The target was a U-box domain-containing protein from Emiliania huxleyi.

Target sequence: MPARSRAQLEVPRDERRAAEAQGPSSAAEAPAPREEEPPADFICPITTELMSDPVMAADGHSYERSAIERWLATKSTSPMTGEALVHSFLAPNHTLRRMIREWEEANAR

Starting binder sequence: QSLLEKMELLIKLIEIMLEAMEENPEYSGTYDFFKYIFESIKKDKGLSLRKKYRRLRRLFRLMLRIFKKNPRLFREFERKIERFLRERRRQ

Predicted structure:
């Protein structure tokens, strides 16, 4: 069902190209050339770390399961927007998990 | 440029983004979230300088994606950034 959930599972490639590499704020050199930094879509917004068990919340964003579970234990709002979530169900994001694993394997070599 | 200097600049950039969000009431929930994460990273005494820089850079990239998709917010950010850079160069 990738086409059906296109908007929710899409990994925009342009942010990876423009924002990650040599963002405007980093005009001075410094970042490693062959970026080992993961694509931004693989980083949990709450933990700012690479996700190992990505789940999708009702807001269409993916989070590390443990982090969004802790968030929802006391809140019913989207971390990213502050708007109320229509439900608290967390769906495993198997496509994102596979993409992260593939990225990790490629960067381990 | 030292890692500390890079981190100080990055902190300032994030502060400017937060100012822009704070000035726009429709982003109040988003502001609260990013401010919380930002302060949590800065206050974490268990993080090395390199780890703090890495997490702050990731936060900056996430916020920048939001700004780029919101033209009014992005224009406010650009104006604040240009003023900051101009003042920094004159000093």

All structures and binding outcomes here were computational predictions, and none was measured.

## Step 1: Arg61 and Arg65

Putting leucine in place of the binder's Arg61 and asparagine in place of Arg65, both on helix 3, was predicted to be damaging. The arginines had formed salt bridges with the target's Glu37 and Asp41, respectively. In a shifted pose, Leu61 only grazed Glu37 and Ala40, while Asn65 hydrogen-bonded to Asp41. Losing charge pairing along this acidic stretch was the likely cost.

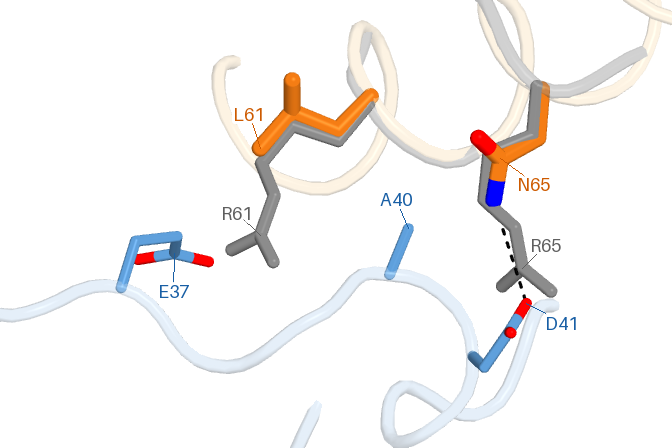
Leu61 and Asn65 (orange) overlaid on the old arginines (gray), near the target's Glu37, Ala40 and Asp41 (blue). Only one of the repeated predictions is pictured each time, with dashes for its possible hydrogen bonds; only those that persist from model to model count as bonds in the text.

## Step 2: Gln1, Leu9 and Arg61

Aspartate in place of Gln1, methionine in place of Leu9 and leucine in place of Arg61 were together predicted to be damaging. Binder positions 1 and 9 had no lasting target contact before or after. Leu61 gave up the salt bridge to the target's Glu37 and gained nothing in return, making it the main suspect.

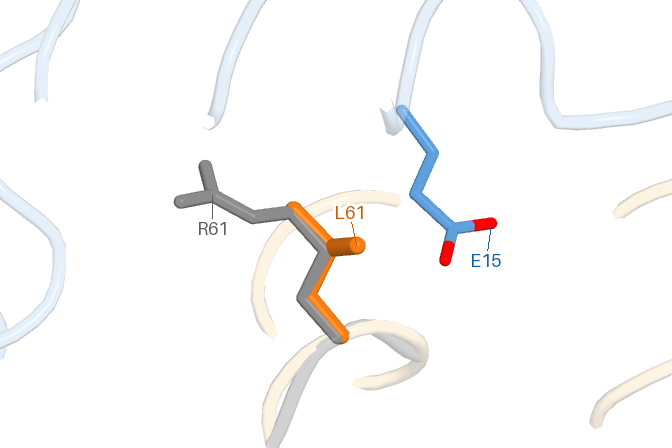
Leucine in place of Arg61, with the target's Glu15.

## Step 3: Lys6, Thr30, Phe33 and Arg65

The prediction was severely damaging for tyrosine in place of Lys6, serine in place of Thr30, methionine in place of Phe33 and lysine in place of Arg65. Ser30 kept the hydrogen bond to the backbone of the target's Met80, Lys65 still paired with Asp41, and position 6 stayed out of contact. The clearest loss was on helix 2: Phe33 had nestled against the target's Pro45, Ile46, Trp71 and Pro79, whereas Met33 reached only Trp71 and Pro79. A broad ring probably filled this hydrophobic patch better than a flexible chain.

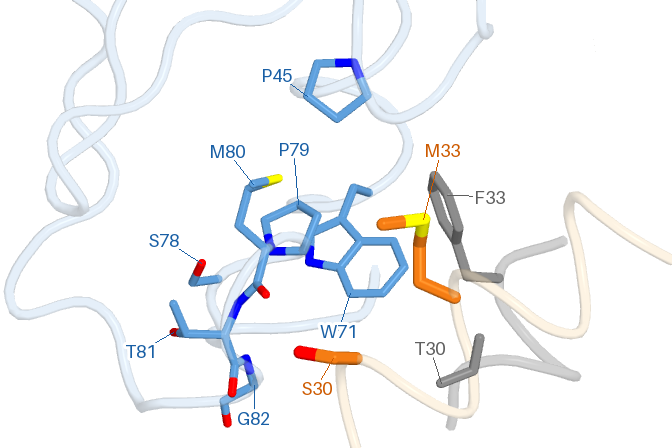
Methionine in place of Phe33 and serine in place of Thr30, near the target's Pro45, Trp71, Pro79 and Met80.

## Step 4: Gly29, Phe34, Arg55 and Arg65

Alanine in place of Gly29, methionine in place of Phe34, methionine in place of Arg55 and tyrosine in place of Arg65 were predicted to be highly damaging. No reliable binding pose emerged, so only the old contacts offered clues. Arg55 had hydrogen-bonded to the target's Thr48 and the Thr47 backbone, which methionine could not reproduce. Phe34's contact with Met80 and Arg65's salt bridge to Asp41 were also at stake.

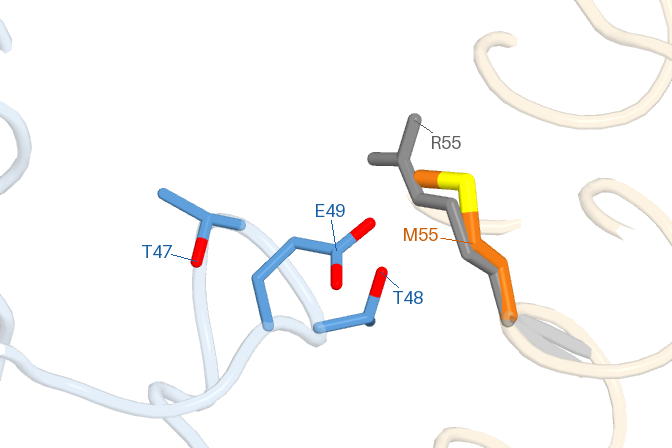
Methionine in place of Arg55, laid onto the earlier pose beside the target's Thr47, Thr48 and Glu49.

## Step 5: Phe33, Phe34, Arg55 and Leu62

This step put asparagine in place of Phe33, tyrosine in place of Phe34, valine in place of Arg55 and tyrosine in place of Leu62, and was predicted to be very damaging. The binder could not be placed with confidence. Phe33, Phe34 and Leu62 had covered the nonpolar surface around the target's Pro45 and Met80, where new polar groups were plausibly unwelcome. Val55 also lacked arginine's hydrogen-bond donors.

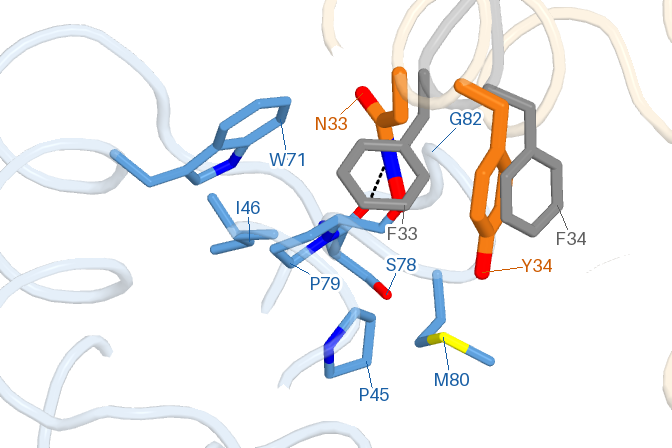
Asparagine in place of Phe33 and tyrosine in place of Phe34, near the target's Pro45, Ile46, Trp71 and Met80.

## Step 6: Thr30, Arg55, Leu62 and Arg65

A strongly damaging effect was predicted for leucine in place of Thr30, asparagine in place of Arg55, valine in place of Leu62 and tyrosine in place of Arg65. The pose became uncertain. Leu30 had no hydroxyl to offer the backbone of the target's Met80, and positions 55 and 65 lost their charge near Glu49 and Asp41. No single mutation could be blamed.

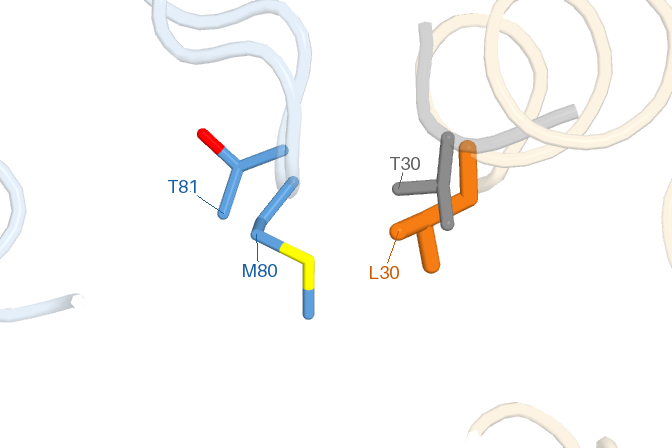
Leucine in place of Thr30, laid onto the earlier pose beside the target's Met80 and Thr81.

## Step 7: Ile41, Arg55, Arg61 and Arg65

Tyrosine in place of Ile41, isoleucine in place of Arg55 and glutamine in place of both Arg61 and Arg65 were predicted to be severely damaging. No dependable pose was found. Neutralizing so much of helix 3 probably spoiled its match to the target's Glu37, Asp41 and Glu49. Tyrosine also added bulk where Ile41 had just brushed the target's Thr48.

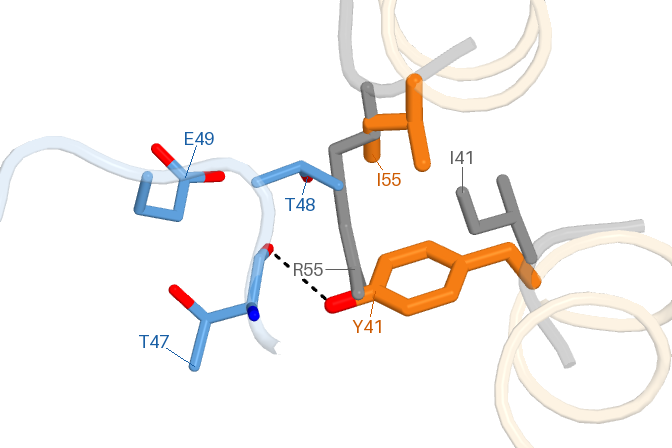
Isoleucine in place of Arg55 and tyrosine in place of Ile41, near the target's Thr47, Thr48 and Glu49.

## Step 8: Phe33 and Arg54

With lysine in place of Phe33 and glutamine in place of Arg54, the change was predicted to be highly damaging. The docking was again unresolved. Keeping the old pose would have meant pressing a charged lysine into the target's hydrophobic patch at Ile46 and Trp71, while also giving up Arg54's salt bridge to Glu49.

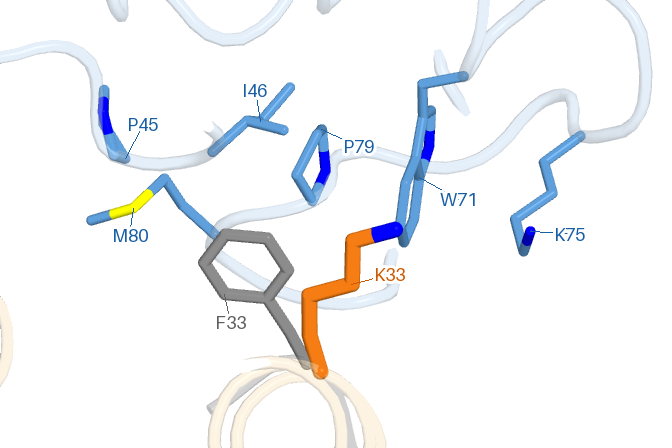
Lysine in place of Phe33, laid onto the earlier pose among the target's Pro45, Ile46, Trp71 and Pro79.

## Step 9: Leu9, Arg57 and Arg61

Histidine in place of Leu9, serine in place of Arg57 and leucine in place of Arg61 were predicted to be damaging. The arginines had paired with the target's Glu37, and none of the new residues made steady contact with the target. Stripping partners from that glutamate without compensation likely explained the decline.

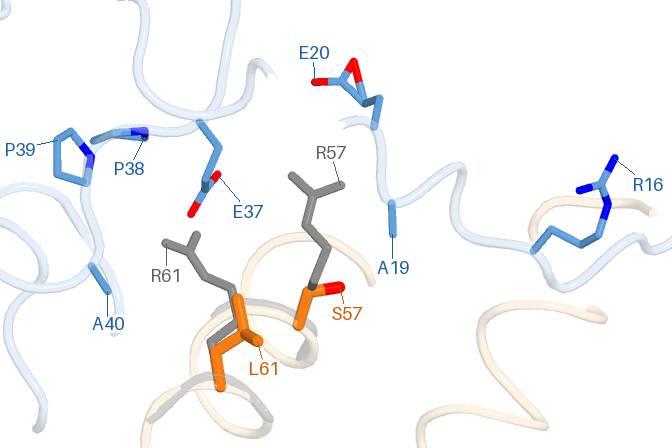
Leucine in place of Arg61 and serine in place of Arg57, near the target's Glu37, Pro38 and Ala40.

## Step 10: Ile37, Leu62 and Lys69

The combination of aspartate in place of Ile37, alanine in place of Leu62 and alanine in place of Lys69 was predicted to be very damaging. It yielded no trustworthy pose. Ile37 had rested against the target's Ile46, a poor neighbor for a carboxylate, and alanine may have been too small to replace Leu62 against Pro45. Lys69 had been outside the interface.

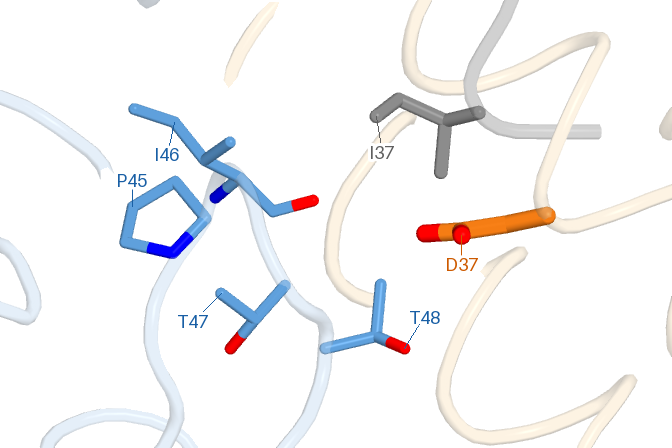
Aspartate in place of Ile37, near the target's Pro45, Ile46, Thr47 and Thr48.

## Step 11: Leu13, Ile41, Arg58 and Leu62

Glycine in place of Leu13, valine in place of Ile41, methionine in place of Arg58 and phenylalanine in place of Leu62 were predicted to be strongly damaging. The binder's position was left in doubt. Arg58 had paired with the target's Glu37 and Glu49 and hydrogen-bonded to the Thr48 backbone, all beyond methionine's chemistry. Phe62 may also have crowded the target's Pro45, and glycine could have destabilized helix 1.

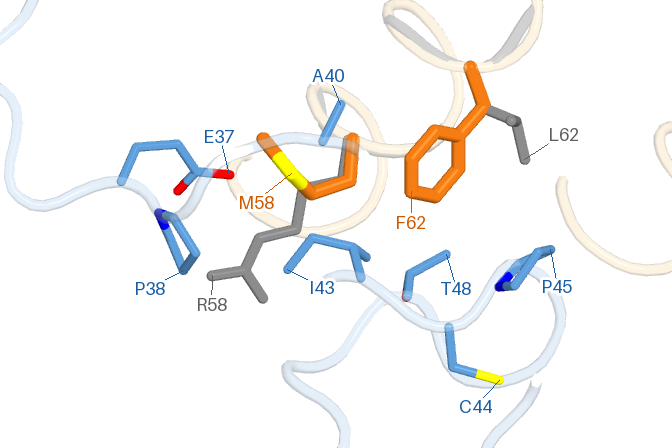
Methionine in place of Arg58 and phenylalanine in place of Leu62, laid onto the earlier pose near the target's Glu37, Ile43, Pro45 and Thr48.

## Step 12: Arg55 and Phe60

Lysine in place of Arg55 with tyrosine in place of Phe60 was predicted to be advantageous, and this became the best design so far. Lys55 preserved the hydrogen bonds to the target's Thr47 and Thr48 and added a salt bridge to Glu49, suggesting that its amine suited this polar loop. Position 60 stayed out of contact. The pose also shifted, bringing the binder's Ile81 against the target's Leu9, so the gain could not be assigned to lysine alone.

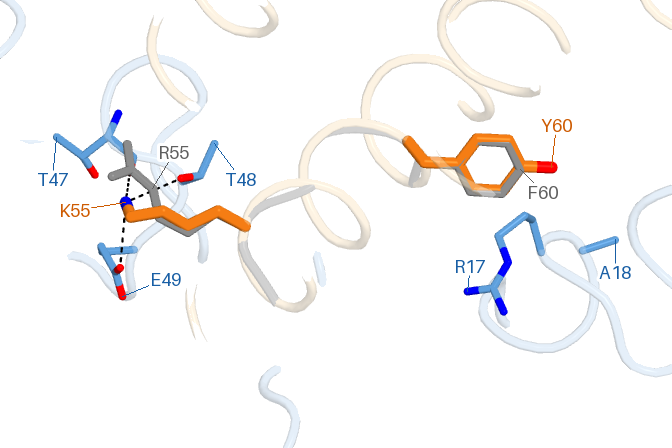
Lysine in place of Arg55 and tyrosine in place of Phe60, with the target's Arg17, Thr47, Thr48 and Glu49.

## Step 13: Gly29, Tyr60 and Arg61

Against this new best, alanine in place of Gly29, aspartate in place of Tyr60 and leucine in place of Arg61 were predicted to be severely damaging. Ala29 reached the target's Lys75, but Leu61 lost the Glu37 salt bridge, and the shifted pose also separated the binder's Arg65 from Asp41. Asp60 made no stable contact, though its negative charge may have weakened helix 3's attraction to the acidic target surface.

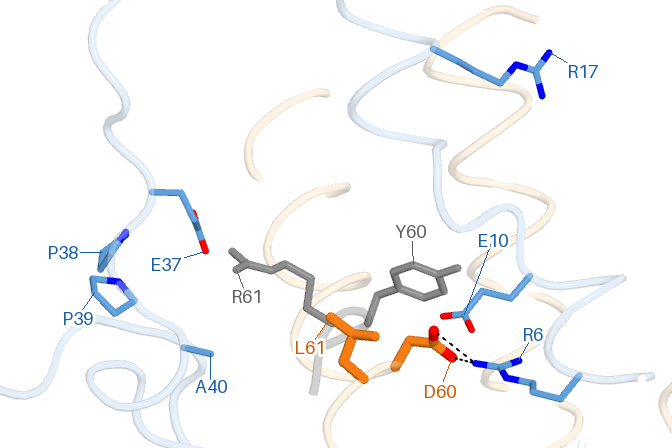
Leucine in place of Arg61 and aspartate in place of Tyr60, with the target's Arg17, Glu37, Pro38 and Ala40.

## Step 14: Phe34, Lys55 and Phe74

The prediction for leucine in place of Phe34, asparagine in place of Lys55 and leucine in place of Phe74 was highly damaging. Leu34 no longer reached the target's Met80. Asn55 still touched Thr48, but lost the hydrogen bonds to Thr47 and Thr48 and traded the Glu49 salt bridge for a hydrogen bond. Both replacements were probably too short, while position 74 remained outside the interface.

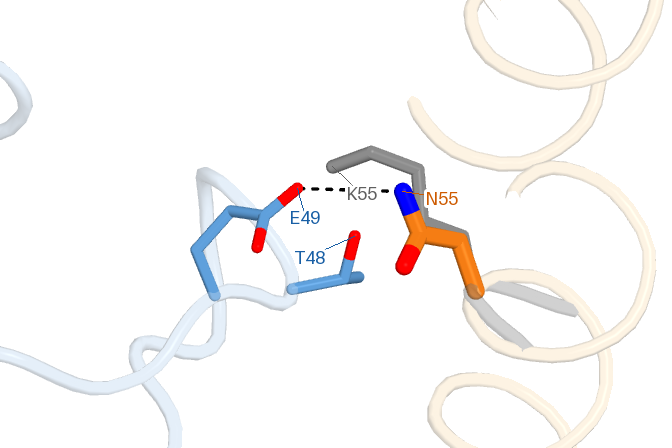
Asparagine in place of Lys55, beside the target's Thr48 and Glu49.

## Step 15: Ile37 and Arg58

Proline in place of Ile37 and lysine in place of Arg58 were predicted to be very damaging. No convincing pose remained. Proline likely distorted helix 2 where it met the target's Ile46. Lysine kept Arg58's charge, but whether it could maintain the contacts around the target's Glu37, Thr48 and Glu49 was unknown.

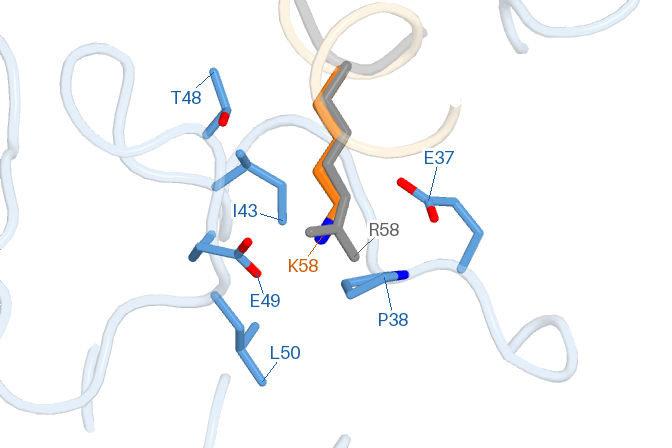
Lysine in place of Arg58, laid onto the earlier pose near the target's Glu37, Ile43, Thr48 and Glu49.

## Step 16: Thr30, Arg58 and Leu62

Serine in place of Thr30, asparagine in place of Arg58 and valine in place of Leu62 were predicted to be advantageous, and all were carried forward. Ser30 still bonded to the backbone of the target's Met80. Asn58 gave up arginine's salt bridges but kept the Thr48 backbone hydrogen bond and contact with Ile43. Val62 stayed on Pro45 and exchanged Met80 for Ile43.

The smaller side chains may have let helix 3 settle closer, since the binder's Leu59 now met Thr48 and Arg61 bonded to the Pro38 backbone. Ser30 and Val62 had each appeared in damaging combinations earlier, a reminder that a group's outcome said little about each member.

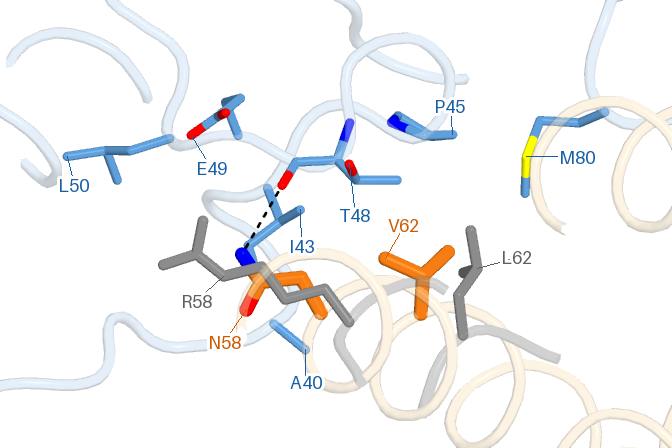
Asparagine in place of Arg58 and valine in place of Leu62, near the target's Ile43, Pro45, Thr48 and Met80.

## Step 17: Leu9, Leu10, Arg61 and Ile81

Valine in place of Leu9, tyrosine in place of Leu10, leucine in place of Arg61 and lysine in place of Ile81 were predicted to be advantageous, giving a new best design so far. Leu10 had only skimmed the target's Glu15, whereas Tyr10 hydrogen-bonded to Glu37. Leu61 traded contacts with Pro38 and Ala40 for packing against Glu37 and Ile43. Val9 made no contact, and Lys81 lost isoleucine's contact with the target's Pro12. As the pose moved, the binder's Arg50 gained a salt bridge to Glu35 and Arg57 lost its own to Glu37.

Leu61 had until now appeared only in damaging combinations. Here the arginine it replaced was no longer paired with Glu37, and the reshaped helix 3 surface may have let leucine reach Ile43.

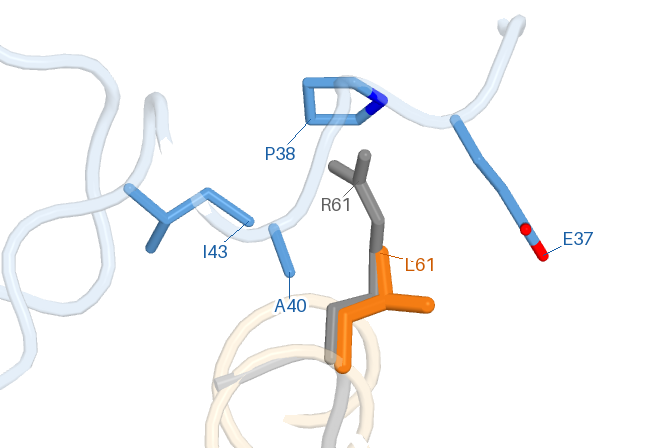
Leucine in place of Arg61, beside the target's Glu37, Pro38, Ala40 and Ile43.

## Step 18: Pro71, Leu85 and Arg88

Aspartate in place of Pro71, methionine in place of Leu85 and valine in place of Arg88 were predicted to be tolerated, with essentially no change, and were not kept. These helix 4 positions had no steady target contact before or after, consistent with the neutral result despite a shift in pose.

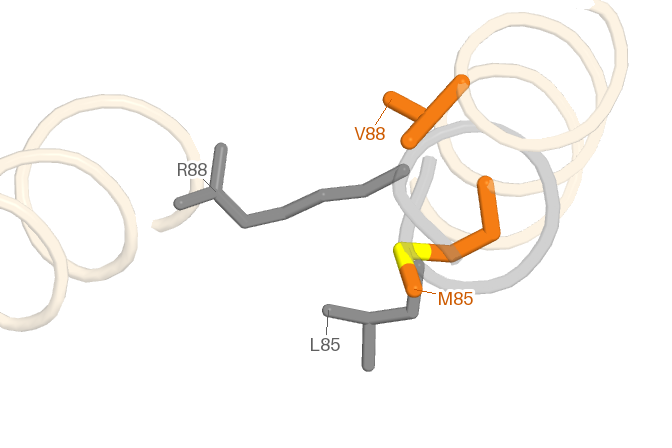
Methionine in place of Leu85 and valine in place of Arg88, with no target residue close enough to draw.

## The final design and what the predictions favored

The overall best was the design from step 17, which combined the mutations of steps 12, 16 and 17. It had a confidently modelled interface and was predicted to be far better than the starting binder.

Final sequence: QSLLEKMEVYIKLIEIMLEAMEENPEYSGSYDFFKYIFESIKKDKGLSLRKKYRKLRNLYLVMLRIFKKNPRLFREFERKKERFLRERRRQ

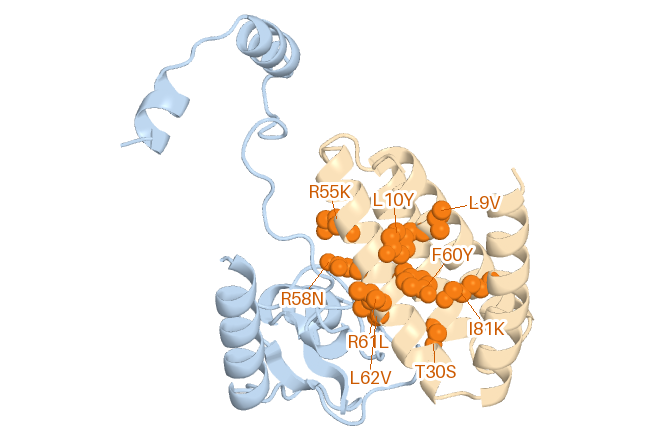
The final complex, with the target pale blue, the binder pale orange and side chains differing from the start as orange spheres.

The predictions favored a hydrophobic center on helix 2: the binder's Phe33 against the target's Pro45, Ile46, Trp71 and Pro79, Phe34 against Met80, and Ile37 against Ile46. Beside it, a small hydroxyl side chain at position 30 bonded to the Met80 backbone.

On helix 3, they favored long, positive side chains at 50, 54, 55 and 65, facing the target's Glu35, Glu49 and Asp41, with Lys55 also bonding to Thr47 and Thr48. Between these, compact Asn58 and Val62 fitted around Ile43. Leucine at 61 was favored only in their company, and alongside Tyr10 bonding to Glu37.

Although no mutation was tested alone, the predictions argued against replacing Phe33 or Phe34, putting a charge or proline at 37, an uncharged residue at 55 or an aromatic ring at 62, and removing salt bridges without gaining contacts in return.